Side-chain swaps in a nanobody against a bacterial ABM domain-containing protein

This site on a bacterial ABM domain-containing protein posed a problem of mixed chemistry. Aromatic and aliphatic side chains lay among charged ones, so a binder had to cover nonpolar surface without stranding polar groups away from water. All structures and binding effects described here were predicted by a model, and experiments might show something different.

Target sequence: MNIIVAGYLSIKAGKRDEFINASLEAVSQARKHPDCEDFSVSADPIDQNRVNIFEKWKSRASLDVFRAEGPDNGSFALIDAFHVAEYEIGTFCHKES

Starting nanobody: EVQLLESGGGEVQPGGSLRLSCAASGFTDDIDFSSWYRQAPGKQREWVSHIGDDDNLMYAESVKGRFTISRDNAKNTLYLQMSSLRAEDTAVYYCARFDIGRRFLPAVWGQGTLVTVKP

Predicted structure:
Amino acid sequence: MNIIVAGYLSIKAGKRDEFINASLEAVSQARKHPDCEDFSVSADPIDQNRVNIFEKWKSRASLDVFRAEGPDNGSFALIDAFHVAEYEIGTFCHKES
Amino acid sequence: EVQLLESGGGEVQPGGSLRLSCAASGFTDDIDFSSWYRQAPGKQREWVSHIGDDDNLMYAESVKGRFTISRDNAKNTLYLQMSSLRAEDTAVYYCARFDIGRRFLPAVWGQGTLVTVKP
């Protein structure tokens, strides 16, 4: 089923731009993946050490393949804290009134 | 196949201490980027502490100064020394590992060990 990965990361002080720049290739590759519906790594407009994460994948298998395909580009070492979770989502049903 | 097994949970009074252990087994010889998470009843699993490469130690703000993460690479074992325990520390505690690759969540999880801080 569809998987959403969402939340935020706390980045070491002064390192947020470095973190986002290091993630750009992974974001680009994920957005080219046919089973990736969205992938973003975004600076938070209020907290200067916060990066917001959103991913949407059609299946766990596709997510797992993407996660395994490349080496860590060093951005993981810039993270101070992790506040990210995975959610399995169902199909939305529209009810007529 | 990497397997993680937590131990050391139990009941403790406020202000008490516990030491959790996490034994790793399988075909990996590397416990870098190992973490502790916890999940209280009715809440999402939350990050507690993490040991990175070069022994870089990190802690959630709620546990700084009270919890200490450590490892013994010869035994493939991760530890969490918990002190000054509070009621809000009651949770199932999990050890976890980030594999290589592009992850913001651990790839491998233990089954958890329960810590209860009784009033």

Residues were numbered sequentially along each chain, not by an antibody scheme. Each variant made swaps in the working design, meaning the best nanobody so far.

1. I31D+M58E underperformed the starting design in silico by a wide margin. In CDR1, I31 had no steady partner, while M58 in CDR2 lay against target D80. The variant could not be placed reliably on the target. Repulsion between the new glutamate and D80 was a plausible cause, though I31D may also have contributed.

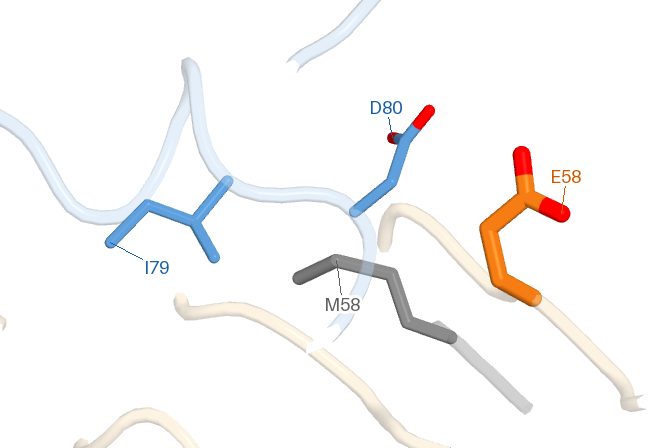
M58E near target I79 and D80, with the old side chain gray, the new one orange and target residues blue. Only one of the repeated predictions is pictured each time, with dashes for its possible hydrogen bonds; some don't hold up in repeat predictions, and the text doesn't count them.

2. G101H+F104D was a far poorer predicted binder. In CDR3, G101 had only grazed the target, but F104 had nestled among target L9, F19, I53 and V84. No dependable binding pose emerged, perhaps because burying a carboxylate among nonpolar groups is costly.

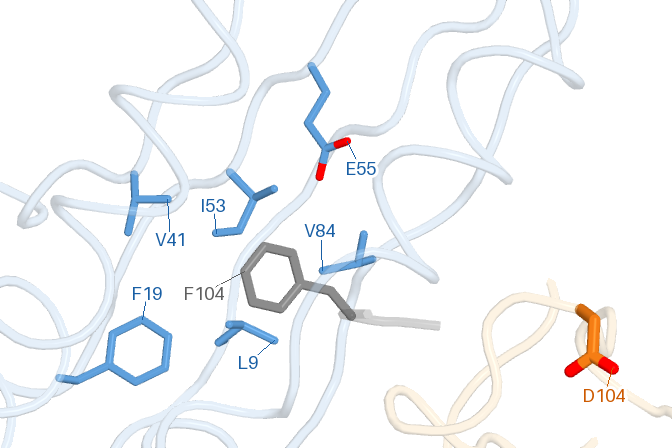
F104D, overlaid on the earlier pose, among target L9, F19, I53 and V84.

3. F104G+L105P also underperformed badly in silico. Glycine removed the ring from the nonpolar cluster, and proline replaced a leucine that lay along target strand residues V84, A85 and E86. The variant's placement was uncertain, and either lost packing or an altered CDR3 backbone could have been responsible.

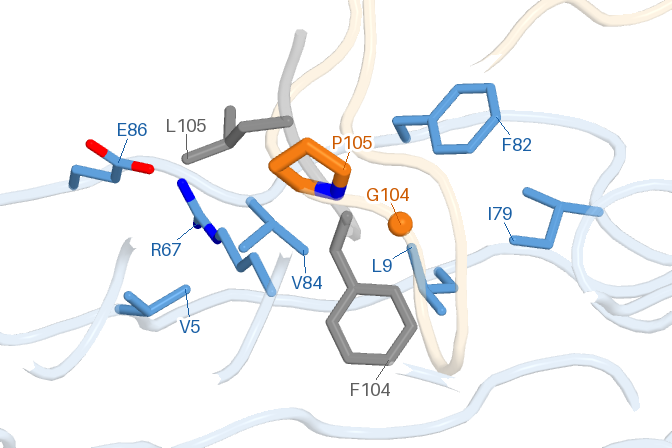
F104G+L105P with target L9, F82, V84 and E86.

4. N56K+F98I gave a much poorer predicted binder. N56 in CDR2 had merely brushed target K12, whereas F98 in CDR3 had rested against target F76 and F82. The model found no convincing pose, possibly because isoleucine could not reproduce the packing between aromatic rings.

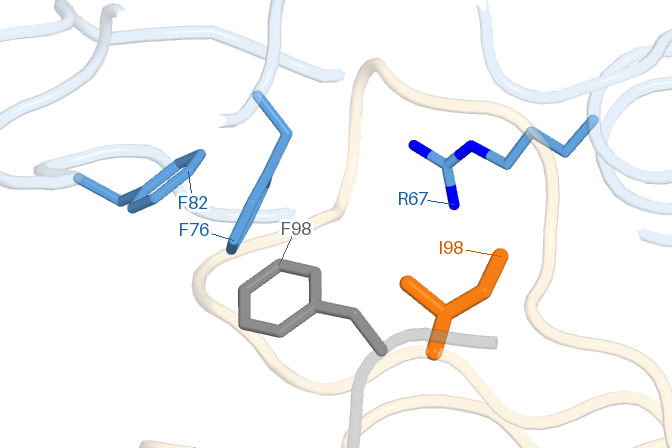
F98I beside target R67, F76 and F82.

5. R102E+F104M greatly underperformed in silico. In CDR3, R102 had touched target A26, F66 and G70 and hydrogen-bonded to Q29. One swap reversed its charge, and the other replaced the rigid F104 ring with a flexible chain. Without a reliable pose, contacts could not show which mattered more.

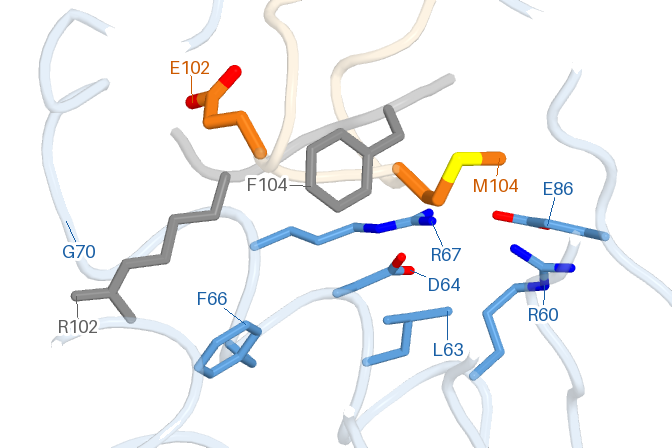
R102E+F104M, overlaid on the earlier pose, near target L63, F66, R67 and G70.

6. With G101E+R102K, the nanobody became a far poorer predicted binder and had no well-defined pose. Lysine kept the charge but lacked the arginine group that had reached target Q29. Glutamate may also have crowded target R67 and G70 to D72, which glycine had only skimmed.

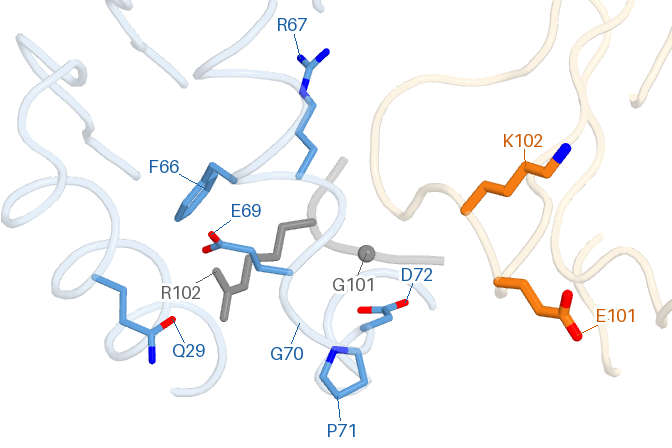
G101E+R102K, overlaid on the earlier pose, near target Q29, F66, R67 and D72.

7. H50N+F98L underperformed severely in silico. H50 in CDR2 had leaned on target F82, and the nanobody's F98 on both F76 and F82. Removing two rings from this aromatic patch may explain why no trustworthy pose remained.

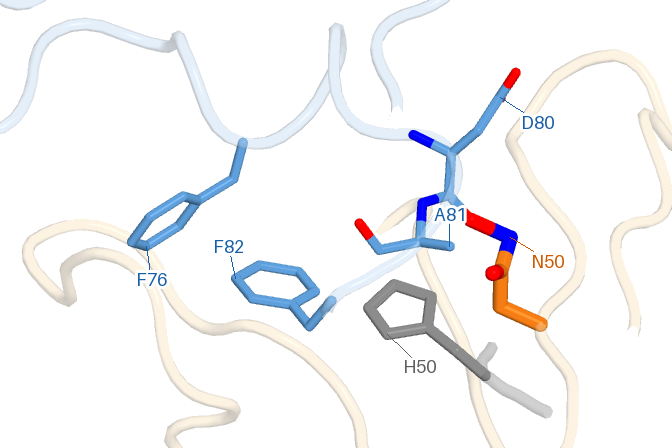
H50N beside target F76, D80, A81 and F82.

8. F33I+R103Q performed about level with the working design in silico and was not kept. Isoleucine in CDR1 preserved the contact with target F76. Glutamine in CDR3 still lay against target R67 but ended a close approach of positive charges. Either both swaps mattered little or their effects cancelled.

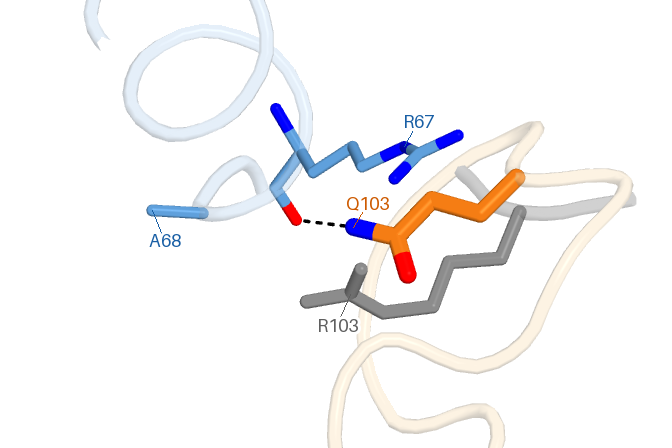
R103Q beside target R67 and A68.

9. M58N+F104G was a much poorer predicted binder. It exchanged the methionine beside target D80 for an amide and withdrew the ring from target L9, F19, I53 and V84. Its pose was unresolved, as with the earlier F104 swaps, which cast suspicion on the missing ring.

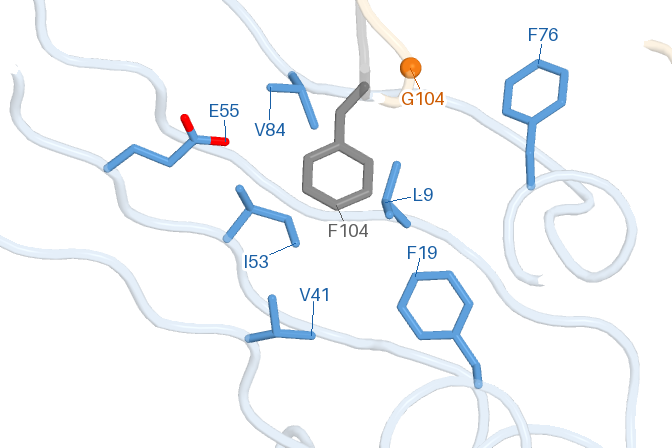
F104G, overlaid on the earlier pose, among target L9, F19, I53 and V84.

10. F98M+L105M underperformed in silico, though less drastically. Both side chains stayed nonpolar, yet the complex could not be modelled with confidence. Packing against target F76 and F82, or along V84 to E86, may have depended on shape as well as hydrophobicity.

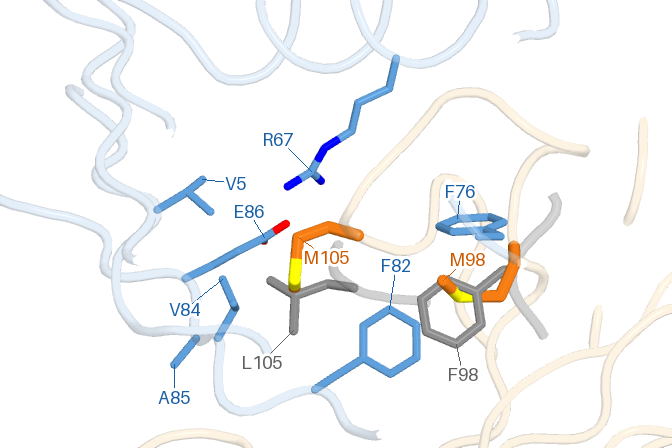
F98M+L105M with target F76, F82, V84, A85 and E86.

11. F33Y+R102N outperformed the starting design in silico and became the working design. Tyrosine kept the contact with target F76. Asparagine gave up target A26, Q29 and G70, retained F66, and gained F39 and a hydrogen bond to E55. Nearby, nanobody D99 settled against target R67 and A68, and nanobody G101 formed a backbone-to-backbone hydrogen bond with R67. Some packing by nanobody Q44, R103 and F104 was lost. The shorter residue at 102 may have let CDR3 seat better, although its effect was not separated from the tyrosine's.

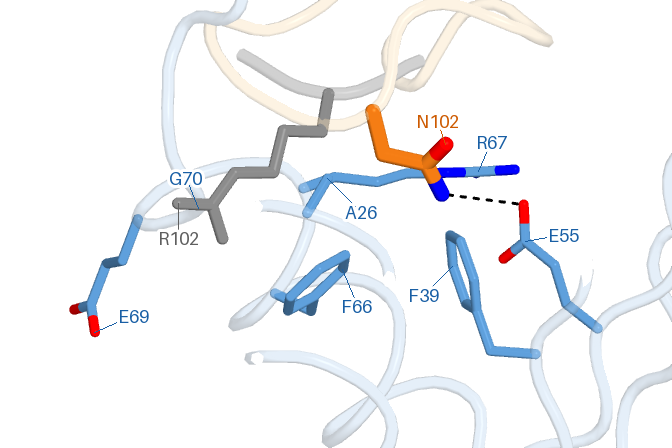
R102N among target A26, F39, E55 and F66.

12. D99S+N102R was a poorer predicted binder than the new working design. Serine traded packing against target R67 and A68 for a hydrogen bond to the R67 backbone. Arginine bonded to the backbone of target E69 but lost F39 and E55. The backbone bond from nanobody G101 also vanished, and new packing by its Q44 and L105 apparently did not compensate.

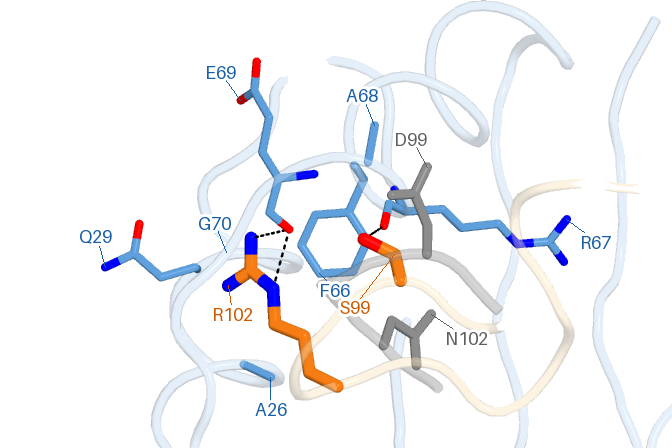
D99S+N102R near target F66, R67, A68, E69 and G70.

13. N56I+F98M underperformed heavily in silico. In the working design, N56 hydrogen-bonded to the backbone of target A77, which an isoleucine side chain could not do. Methionine still reached target F76 and F82, but nanobody D99 and G101 lost their hold on target R67 while N102 and R103 picked up contacts. Both the missing bond and the rearranged CDR3 contacts may have hurt.

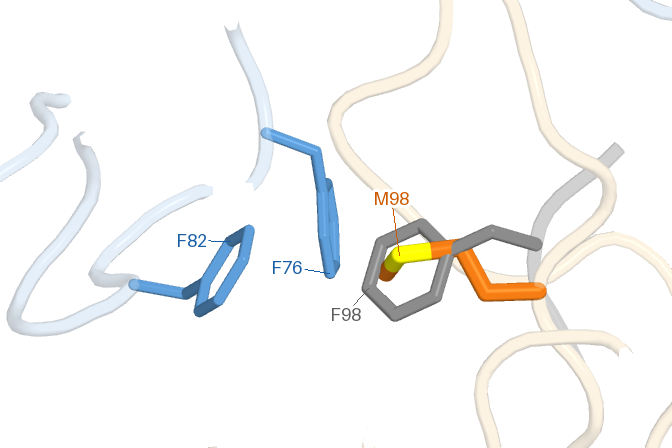
F98M against target F76 and F82.

14. M58N+I100V was a far better predicted binder, and both swaps were carried forward. Asparagine stayed against target D80 and added a hydrogen bond to the I79 backbone. Valine in CDR3 kept target D72 but let go of A68. The new bond offered the simplest explanation, though valine could have shared the credit. The result also suggested that F104G had been the harmful swap in variant 9.

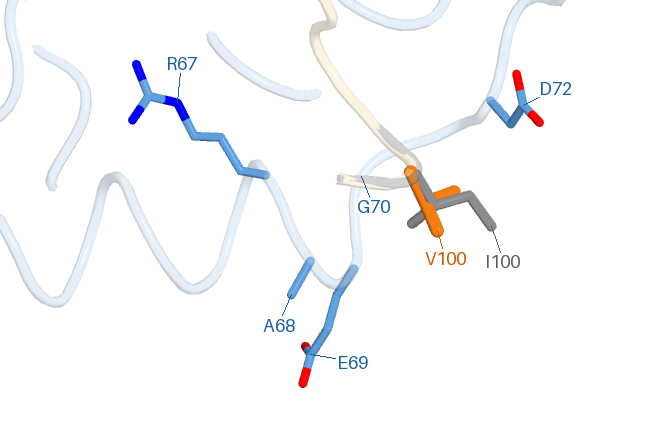
I100V near target A68, G70 and D72.

15. N58D+F104G sharply underperformed this working design in silico, leaving no credible pose. Aspartate could not donate the hydrogen bond to target I79 and brought negative charge near D80. Glycine removed a ring that by now touched target L9, F19, F39, V41 and I53. Either change could have been damaging.

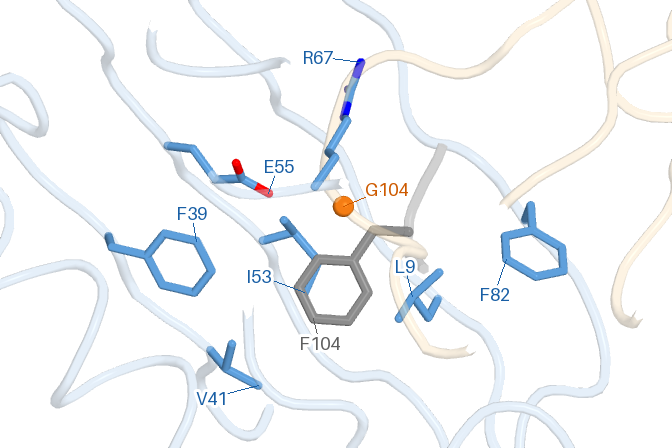
F104G, overlaid on the earlier pose, among target L9, F39, V41 and I53.

16. F98V+F104Y made a much poorer predicted binder, with a shifted pose. Valine held target F76 but lost F82, and tyrosine kept only L9 and I53 of the target's nonpolar cluster. Nanobody N56 and D99 also lost packing, while Y33 gained target A77. Valine may have been too short, and the added hydroxyl awkward to accommodate.

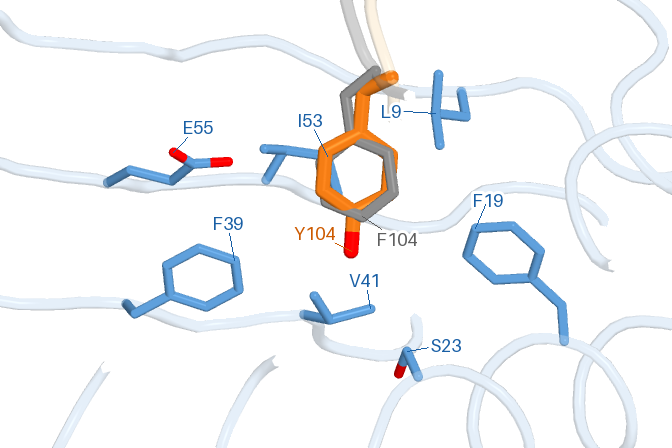
F104Y among target L9, F19, F39, V41 and I53.

17. N102Q+F104Y underperformed in silico. Glutamine hydrogen-bonded to target E55 and R67 but left F39 and F66. Tyrosine also bonded to target E55, exchanging F19, F39 and V41 for F82 and V84. The added hydrogen bonds apparently did not repay the displaced nonpolar packing.

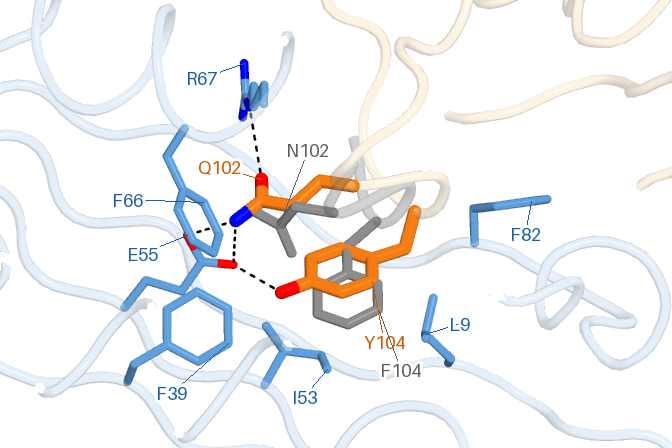
N102Q+F104Y with target L9, F39, I53, E55 and R67.

18. N102R+F104G was a far poorer predicted binder, and its position on the target was unclear. It removed both the amide that bonded to target E55 and the ring in the neighboring nonpolar cluster, probably depriving CDR3 of two adjacent supports.

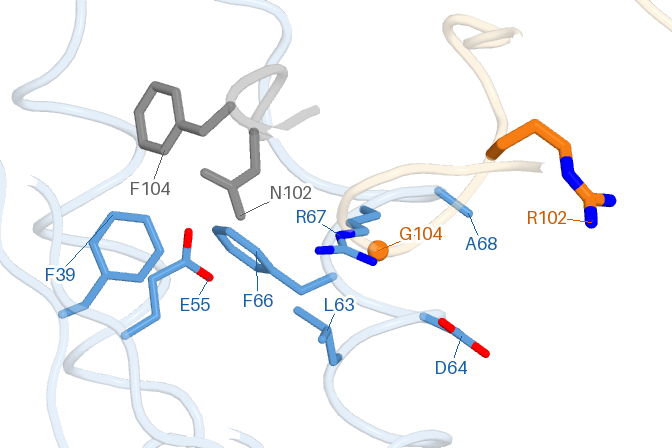
N102R+F104G, overlaid on the earlier pose, near target F39, E55, F66 and R67.

The best design overall was variant 14, carrying F33Y+M58N+I100V+R102N. It was a far better predicted binder than the start, and its interface was modelled with confidence.

Final nanobody: EVQLLESGGGEVQPGGSLRLSCAASGFTDDIDYSSWYRQAPGKQREWVSHIGDDDNLNYAESVKGRFTISRDNAKNTLYLQMSSLRAEDTAVYYCARFDVGNRFLPAVWGQGTLVTVKP

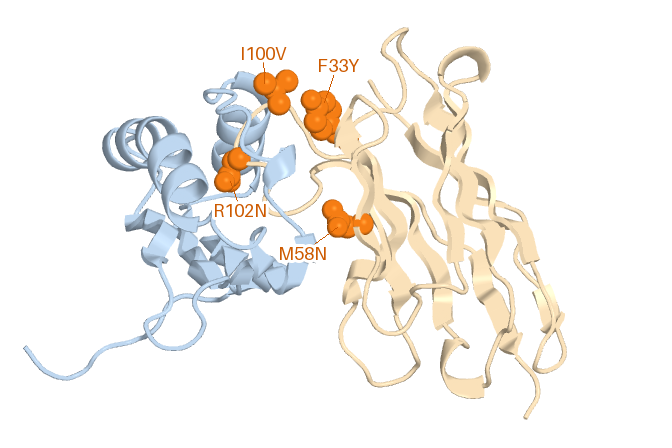
The final complex, with the target pale blue, the nanobody pale orange and side chains that differ from the start as orange spheres.

Because the swaps came in pairs, preferences at single positions remained inferences. The predictions favored two aromatic anchors in the nanobody: F104 among target L9, F19, F39, V41 and I53, and F98 against target F76 and F82. Nanobody Y33, W47 and H50 helped cover the latter patch, while L105 and Q44 met the target strand running from V84 to Y87.

Around these anchors, the predictions favored short, neutral amides: N102 for target E55, N58 for the target backbone at I79, and N56 for that at A77. They also favored keeping nanobody D99 and G101 against target R67, with V100 beside target D72. Nanobody positions 33 and 103 appeared more tolerant, although R103 ended in a salt bridge with target D72. The predictions disfavored variants that replaced either anchor, even with another nonpolar residue or with tyrosine at 104, as well as those that put an acid at 58 or a longer side chain in place of N102.